# Substitutions in a minibinder against a putative hydroxypyruvate isomerase from Eumetazoa

Target sequence: MFLFLSNIHLSLVKRFISVSRRSKMPLKFAANLSMLFKEIPDLAERYSAAKRAGFQAVEVSFPYDSPVEKLVEVKEREGLEQVLINSFPGDMKAGDLGLAAVPGREKEFQDSLELSIKYCTLLHCKRMHVMAGVTPDCTEDDRPAVHRKMEETFISNLKYAADRLSQEGILTLIEPINTVVSKPGYFLSRQDQGVDIIKKVGHPNLKLQMDLFHVQMMQGNITNTIKEFLPYIGHVQIAQAPHRNEPSAEGEVNYDFIFAFLESLGYDGWIGAEYNAADGKTQNSLQWLQKYR

Starting binder sequence: SADLDLIFITERLMPIVQRTAADPGADPTDDIAETREIRRELREFLQAMADEGSDEPEDIELADQGRQVLAASKQQLEKLLAAQ

This is the structural model for those sequences.
Amino acid sequence: MFLFLSNIHLSLVKRFISVSRRSKMPLKFAANLSMLFKEIPDLAERYSAAKRAGFQAVEVSFPYDSPVEKLVEVKEREGLEQVLINSFPGDMKAGDLGLAAVPGREKEFQDSLELSIKYCTLLHCKRMHVMAGVTPDCTEDDRPAVHRKMEETFISNLKYAADRLSQEGILTLIEPINTVVSKPGYFLSRQDQGVDIIKKVGHPNLKLQMDLFHVQMMQGNITNTIKEFLPYIGHVQIAQAPHRNEPSAEGEVNYDFIFAFLESLGYDGWIGAEYNAADGKTQNSLQWLQKYR
Amino acid sequence: SADLDLIFITERLMPIVQRTAADPGADPTDDIAETREIRRELREFLQAMADEGSDEPEDIELADQGRQVLAASKQQLEKLLAAQ
Repeated sequence: MFLFLSNIHLSLVKRFISVSRRSKMPLKFAANLSMLFKEIPDLAERYSAAKRAGFQAVEVSFPYDSPVEKLVEVKEREGLEQVLINSFPGDMKAGDLGLAAVPGREKEFQDSLELSIKYCTLLHCKRMHVMAGVTPDCTEDDRPAVHRKMEETFISNLKYAADRLSQEGILTLIEPINTVVSKPGYFLSRQDQGVDIIKKVGHPNLKLQMDLFHVQMMQGNITNTIKEFLPYIGHVQIAQAPHRNEPSAEGEVNYDFIFAFLESLGYDGWIGAEYNAADGKTQNSLQWLQKYR
Repeated sequence: SADLDLIFITERLMPIVQRTAADPGADPTDDIAETREIRRELREFLQAMADEGSDEPEDIELADQGRQVLAASKQQLEKLLAAQ
């Protein structure tokens, strides 16, 4: 009985993937230049490399070390769309990974948001990931109170950011990030936590950035999570688990199925490819892009 | 989509079959209820396919696979009821 059902299931999955590839509603992929083409040290040159590799769109986590005029010049010359940047993260050398959930830094967050808006506006970027921040060192007994204060801070700053960004036509995104390997101590780590915060803020310009690598690292259950939270999803990102390499690589996630599933749901947003090529050469990792375009 | 509906229905039935094989003496009450729900959804799936009336080979095959899963679910329900 089990082997019979397993064979039927495999046949159904293969057919579903095949039918989805014949669809006239192609998924839209963007290259995350903070990870793709990282073998090229200059960020502006990564824009050109992404274009040559067949991307029509890019995302950049932290563009702030490059003059915005340099990035605008290359983006326009290559005919690329800038689909995402992150908010200014604070001082990353001092351990900052965002300001919006950090109590006592509300004015710093609000002031720094104007720099991030300048980059979005000049790049014609319609999406910003507002980074939450790291939980400060505390005892396990203090942790619940610290997290409550951070949540209150984050909700207050997200109400501010969602209003301010809506005036500029910029979608406000929050991203749950796994605390297992990527960002130990990051405040926002679960998809349900992110959706709960979105509901509490109650602003139409606040949506979820669902990075399927982080979903897999924290919980799995990817298709049910996408389906349940679909009304809150404003952006999707991908990498293979557990090594955060190309989606076509051997690993925990069947991305052929996931892409067919996203198409079947009518997902019409962007998908950011945010991974490190297994061999360190981004161009060698991109055969999956041709397969799904 | 119809393909996804049958994929997920099949995925729900597979662990019930596996549990019954691994521990035939377990209390079947929850698995009986779930198997009956699966069978109701399979009948609705097959009725929807019949109502569409598609002659496309892919849809004919999908409906046939749905009938095969329904037959398997009947055998599974009979095993669970015998274990009560």

All structures and binding outcomes described here are computed predictions, with no experimental measurements behind them.

## A72M

Predicted binding strength for the A72M design seemed level with that of the starting sequence, the first incumbent. In the binder's third helix, A72 lay against target M1 and F4. Methionine also reached target L5 and I8, while binder Q68 shifted from target F4 to I8. The wider nonpolar contact brought no evident benefit, and alanine was retained.

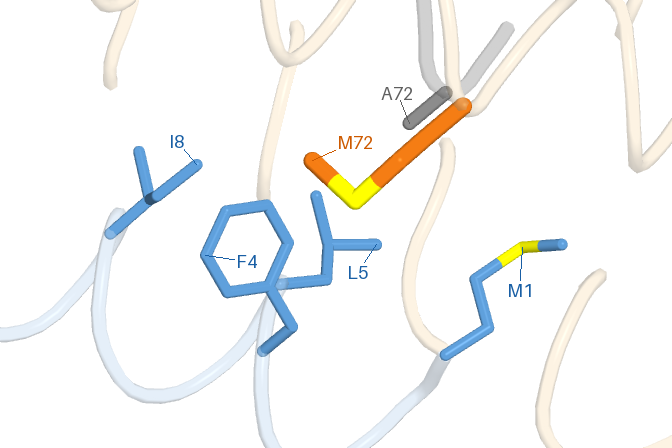
A72M with target M1, F4, L5 and I8, showing the old side chain in gray, the new one in orange and target residues in blue. Here and below, any dashes link polar atoms that lie close in one sampled model; some don't hold up in repeat predictions, and the text doesn't count them.

## L13T

Against the incumbent, L13T was predicted to yield a poorer binder. L13, in the binder's first helix, had rested on target L5, whereas the threonine design could not be placed reliably. A shorter, more polar side chain may have covered that leucine less well. L13 was kept.

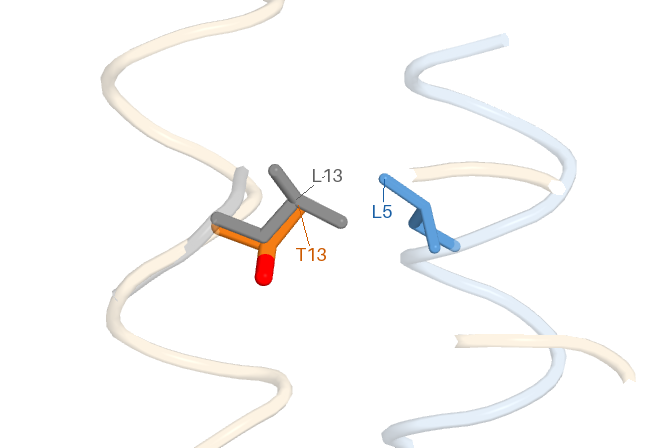
L13T with target L5.

## Q65A

Modelled binding was impaired in the Q65A design. From the third helix, binder Q65 had hydrogen-bonded to target S11 and touched target L12. No dependable bound arrangement emerged with alanine, so the decline could not be traced to either contact. Glutamine stayed.

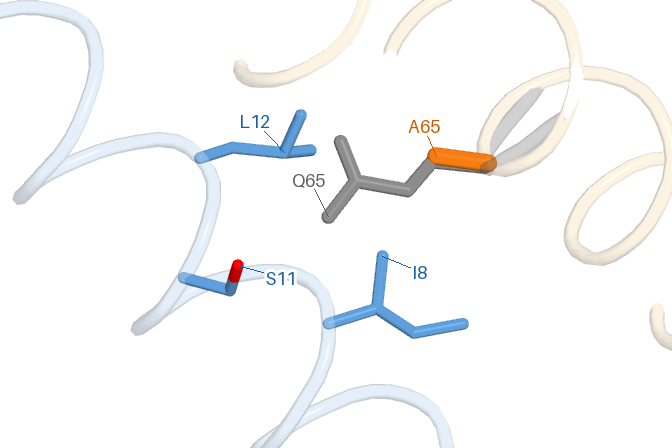
Q65A laid onto the earlier design's pose, with target I8, S11 and L12.

## Q68K

The computed interaction of the Q68K design kept roughly the strength of the incumbent's. Both side chains lay against target F4 from the third helix, suggesting that this contact tolerated a positive charge. Elsewhere, binder T10 lost contact with target L5. The substitution was not adopted.

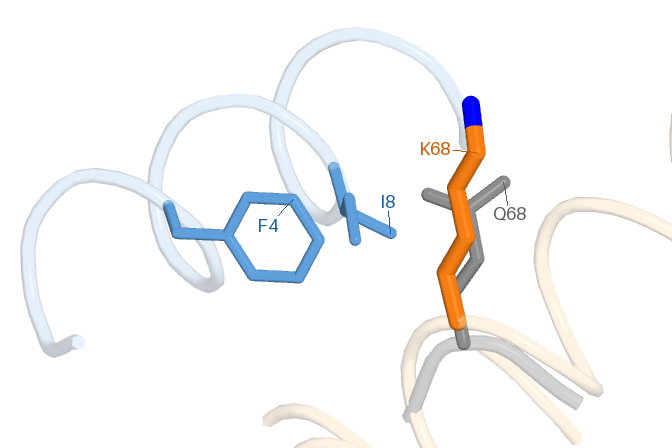
Q68K with target F4 and I8.

## D3L

The prediction for D3L was that binding improved. Near the start of the first helix, binder D3 had formed a salt bridge with target R15 and touched F16. Leucine instead packed against target L12, R15 and F16. Elsewhere, binder F8 gained contact with target T223, binder D59 lost its salt bridge to target R15, and binder Q65 parted from target L12.

Covering this largely nonpolar patch, probably including the aliphatic stem of the arginine, appeared to be worth more than the charge pairs, which often contribute little when exposed to water. The D3L design became the incumbent.

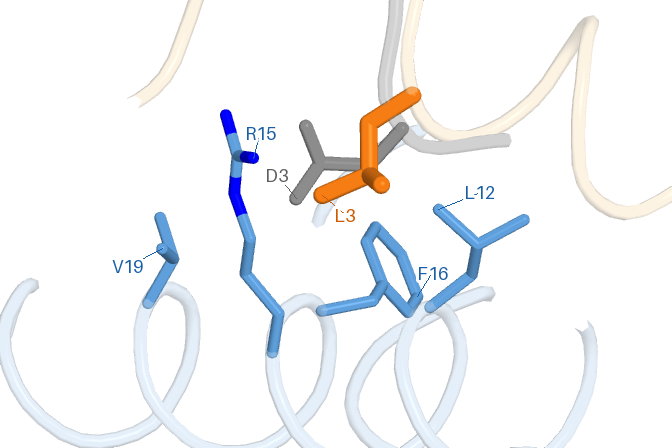
D3L with target L12, R15, F16 and V19.

## F8M

For predicted binding to the target, F8M was beneficial. In the first helix, binder F8 had contacted target T223 and F261. Methionine lay along target T223, N224 and K227, with a backbone hydrogen bond to N224. Binder E11 also gained a hydrogen bond to target T223, binder R12 met target N224, and binder Q65 returned to target L12. Replacing a rigid ring with a flexible chain may have let the helix settle closer to this polar stretch. F8M was carried forward.

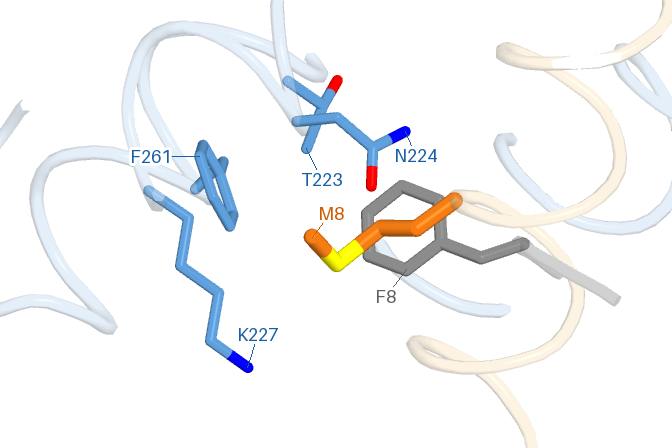
F8M with target T223, N224, K227 and F261.

## Q18R

Computed binding strength for the Q18R design seemed higher than for the incumbent. Farther along the first helix, arginine preserved the glutamine's contact with target F2 and added a salt bridge to target E252, a loop residue. Its reach and charged, hydrogen-bonding tip plausibly accounted for the gain. The substitution was adopted.

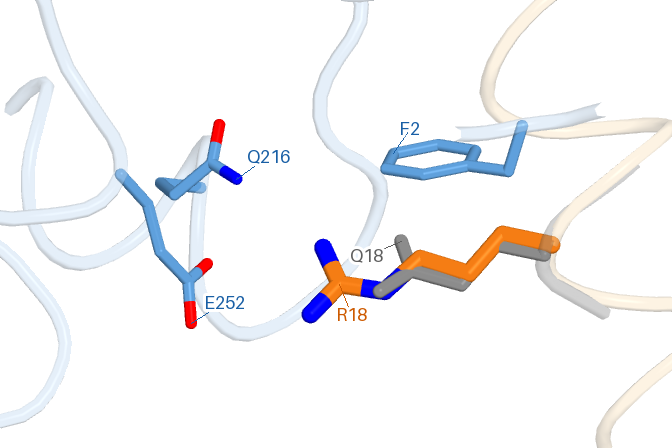
Q18R with target F2, Q216 and E252.

## R12F

Relative to the incumbent, R12F was predicted to give a far poorer binder. Binder R12, in the first helix, had leaned on target N224, but the phenylalanine design had no trustworthy placement on the target. A bulky aromatic ring may have suited these polar surroundings badly, although no new contacts were available to confirm this. Arginine was retained.

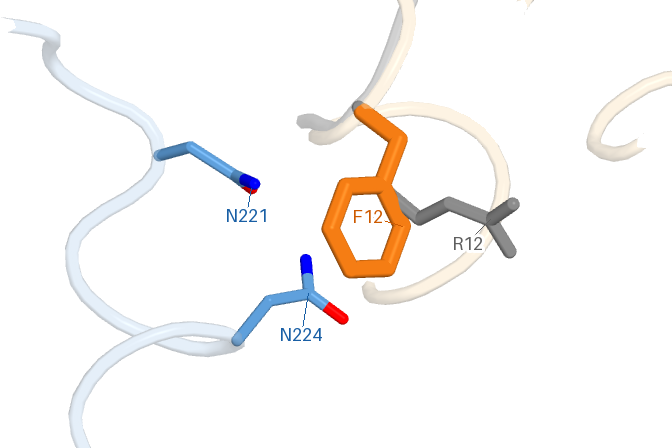
R12F laid onto the earlier design's pose, with target N221 and N224.

## R18F

In terms of predicted binding, the R18F design was impaired. Phenylalanine still touched target F2 from the first helix but could not form the salt bridge to target E252. Binder E11 also lost its hydrogen bond to the backbone of target T223, while binder Q75 gained contact with target M1. Because glutamine, arginine and phenylalanine all reached F2, arginine's advantage probably lay in its polar interactions. R18 remained.

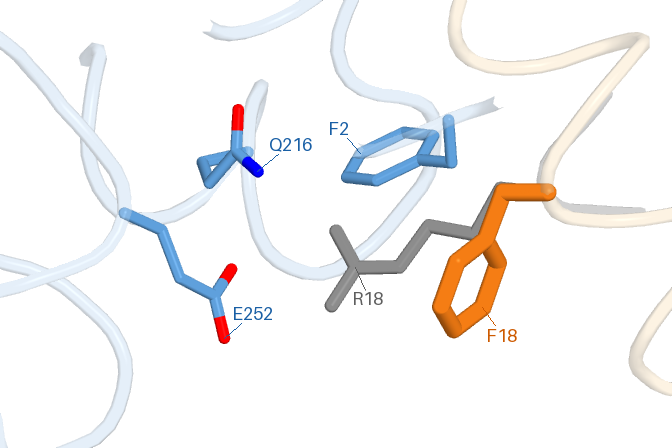
R18F with target F2, Q216 and E252.

## Q76M

The modelled interaction of the Q76M design stayed about as strong as the incumbent's. Late in the third helix, either side chain touched target M1, although binder A72 lost its own contact with M1 after the change. Greater hydrophobicity offered no apparent advantage here, and glutamine was kept.

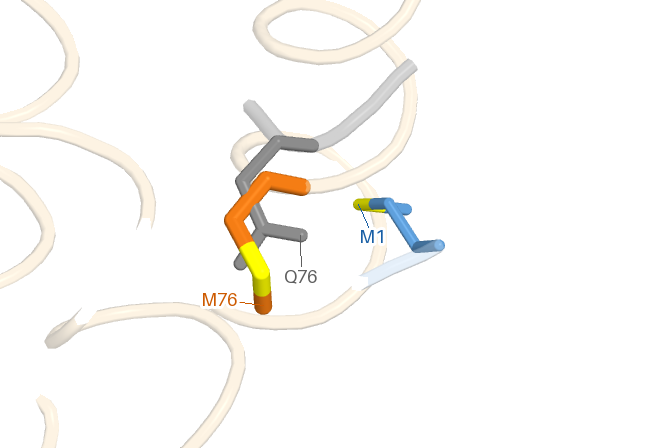
Q76M with target M1.

## Q65L

With Q65L, predicted binding held steady. Leucine gave up the glutamine's hydrogen bond to target S11, kept contact with target L12 and added target I8. Nonpolar packing may have replaced the hydrogen bond, or the bond may have contributed little. The incumbent was unchanged.

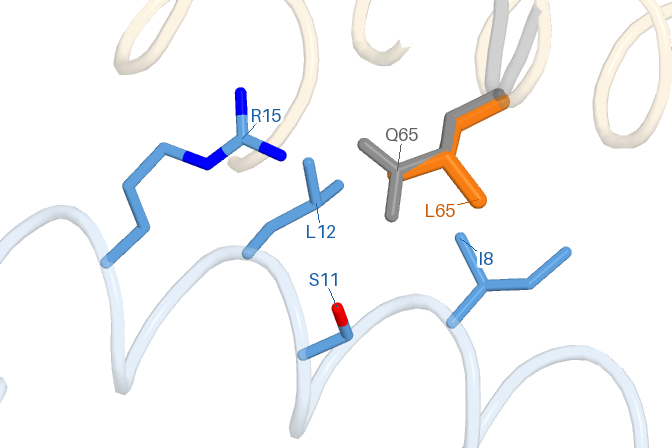
Q65L with target I8, S11, L12 and R15.

## Q65S

For modelled binding, Q65S was neutral. Serine lacked the hydrogen bond to target S11 and only grazed target I8 and L12, suggesting that neither the bond nor close packing was essential in this incumbent. The contacts did not explain why alanine had fared worse, though it had been tried in an earlier sequence. Q65 was again retained.

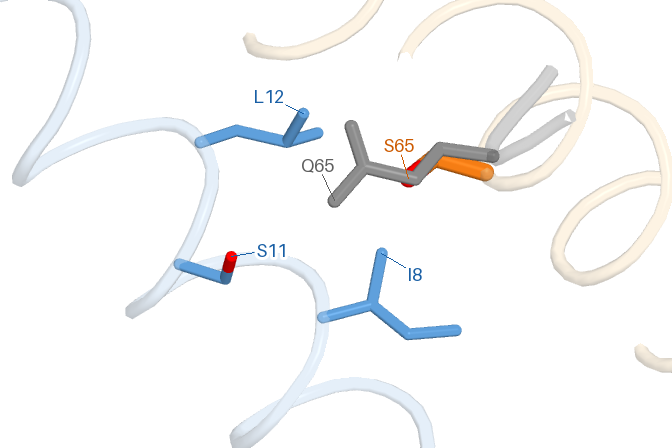
Q65S with target I8, S11 and L12.

## L6V

Expected binding strength for the L6V design seemed on a par with the incumbent's. The smaller valine maintained this first-helix position's contact with target L12, and binder E61 gained a salt bridge to target R15. Either aliphatic side chain appeared adequate, and leucine stayed.

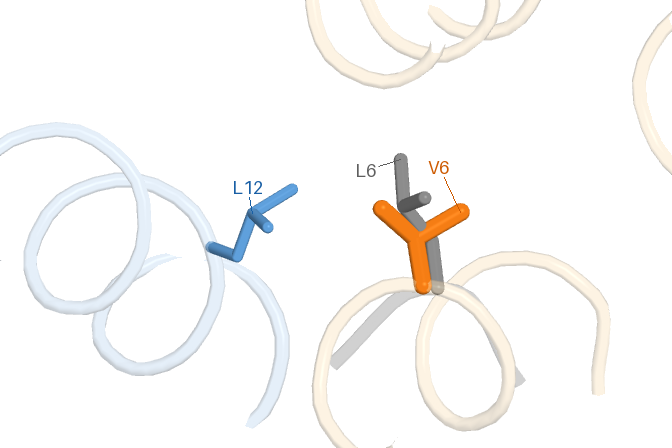
L6V with target L12.

## P15A

Against the incumbent, P15A was predicted to produce a better binder. Proline and alanine both merely brushed target loop residues Q219 and N221, so contacts did not account for the gain. Proline lacks the backbone amide hydrogen needed for helical hydrogen bonding, and alanine may have made the binder's first helix more regular. P15A was carried forward.

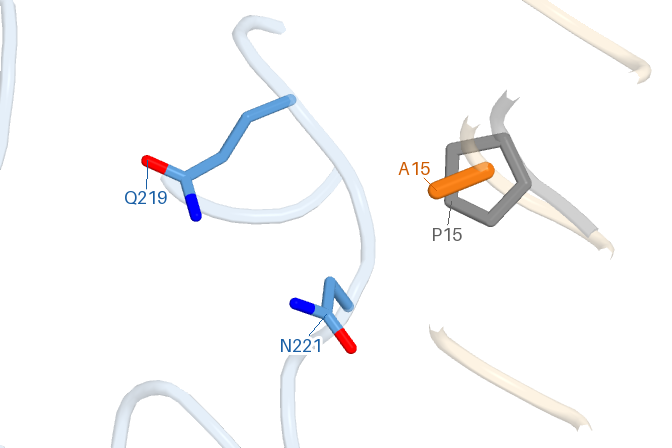
P15A with target Q219 and N221.

## D5E

Computed binding was improved in the D5E design. Neither residue at this first-helix position made persistent contact with the target. Glutamate carries the same charge as aspartate but favors helices more, so an indirect effect on the binder's fold was plausible. This design became the incumbent.

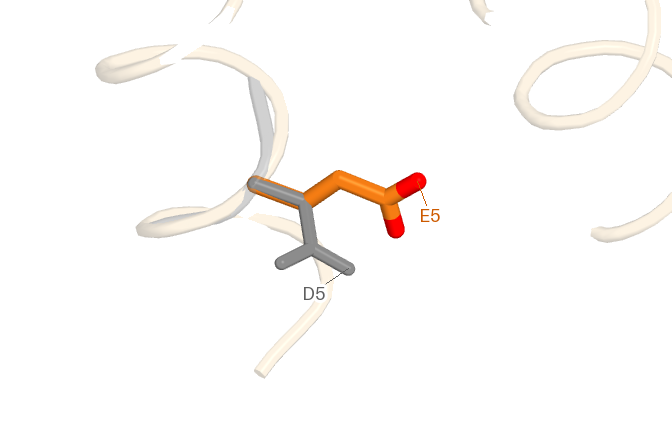
D5E, with no target residue near enough to be drawn.

## E11L

The predicted interaction of the E11L design lost a great deal of strength against the incumbent. From the middle of the first helix, binder E11 had packed against target H9 and hydrogen-bonded to both H9 and target T223, including the latter's backbone. Leucine kept only the packing against H9.

Nearby, binder M8 lost its backbone hydrogen bond to target N224 and its contact with target K227, and binder R12 parted from N224, although binder V69 gained contact with target L5. The carboxylate probably anchored the binder across two target helices, a role that a hydrocarbon side chain could not fill. E11 was kept.

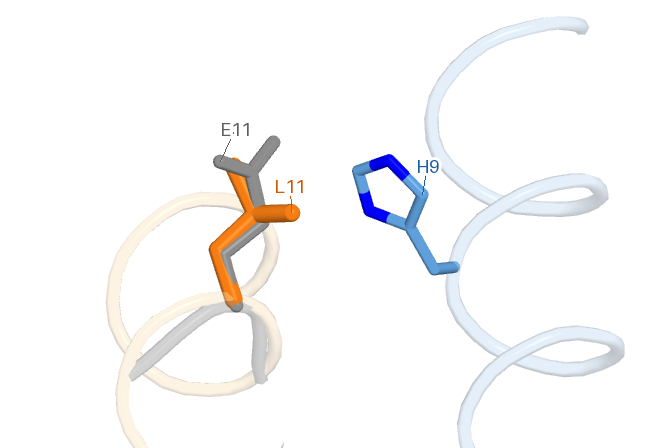
E11L with target H9, the old binder laid onto the new pose.

## I7L

With I7L, predicted binding deteriorated sharply. In the first helix, binder I7 had nestled among target L12, V13, F16 and F257. Leucine exchanged F16 for target H9 and kept the others. In the third helix, binder Q65, Q68 and Q75 lost their packing against target L12, I8 and M1, respectively. Since leucine and isoleucine are isomers, the site appeared to select for branching pattern, with a poor fit perhaps disturbing the neighboring helix. Isoleucine was retained.

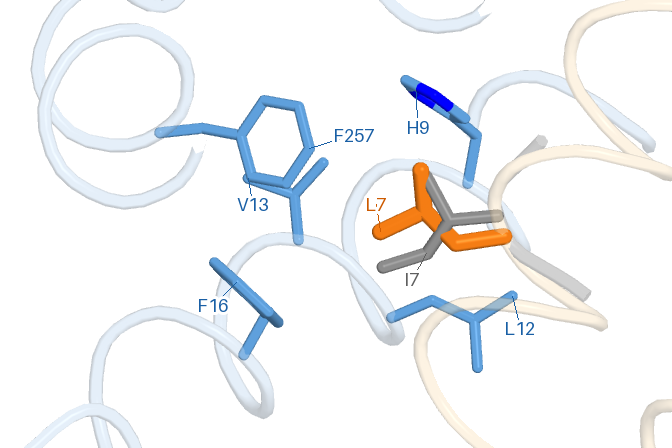
I7L with target H9, L12, V13, F16 and F257.

## D3L, D5E, F8M, P15A and Q18R combined

The best design overall carried these five substitutions. It was predicted to bind far better than the starting sequence, and its interface was modelled with confidence.

Final binder sequence: SALLELIMITERLMAIVRRTAADPGADPTDDIAETREIRRELREFLQAMADEGSDEPEDIELADQGRQVLAASKQQLEKLLAAQ

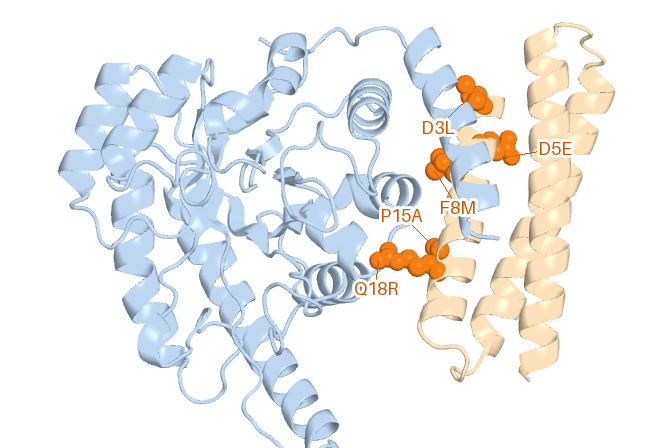
The whole final complex, with the target in pale blue, the binder in pale orange and side chains that differ from the start as orange spheres.

The predictions favored a binder whose first helix combined nonpolar packing along the target's N-terminal helix with polar anchoring around target H9, T223 and N224. Binder I7, E11 and R12 were the most sensitive positions tested, apparently calling for a β-branched hydrophobe, a hydrogen-bond acceptor and a long polar side chain, respectively. Leucine was preferred at binder positions 3 and 13, and flexible methionine at 8. Arginine was preferred at 18, although its partner was uncertain: in the final model it hydrogen-bonded to the backbone of target Q216 instead of pairing with E252. Helix-favoring residues helped at binder positions 5 and 15 despite little or no target contact.

The third helix supplied further contacts, but substitutions at binder positions 65, 68, 72 and 76 brought no predicted gain. The changes to avoid, according to the predictions, were leucine at binder position 7 or 11, phenylalanine at 12 or 18 and, at least in the starting sequence, threonine at 13 or alanine at 65.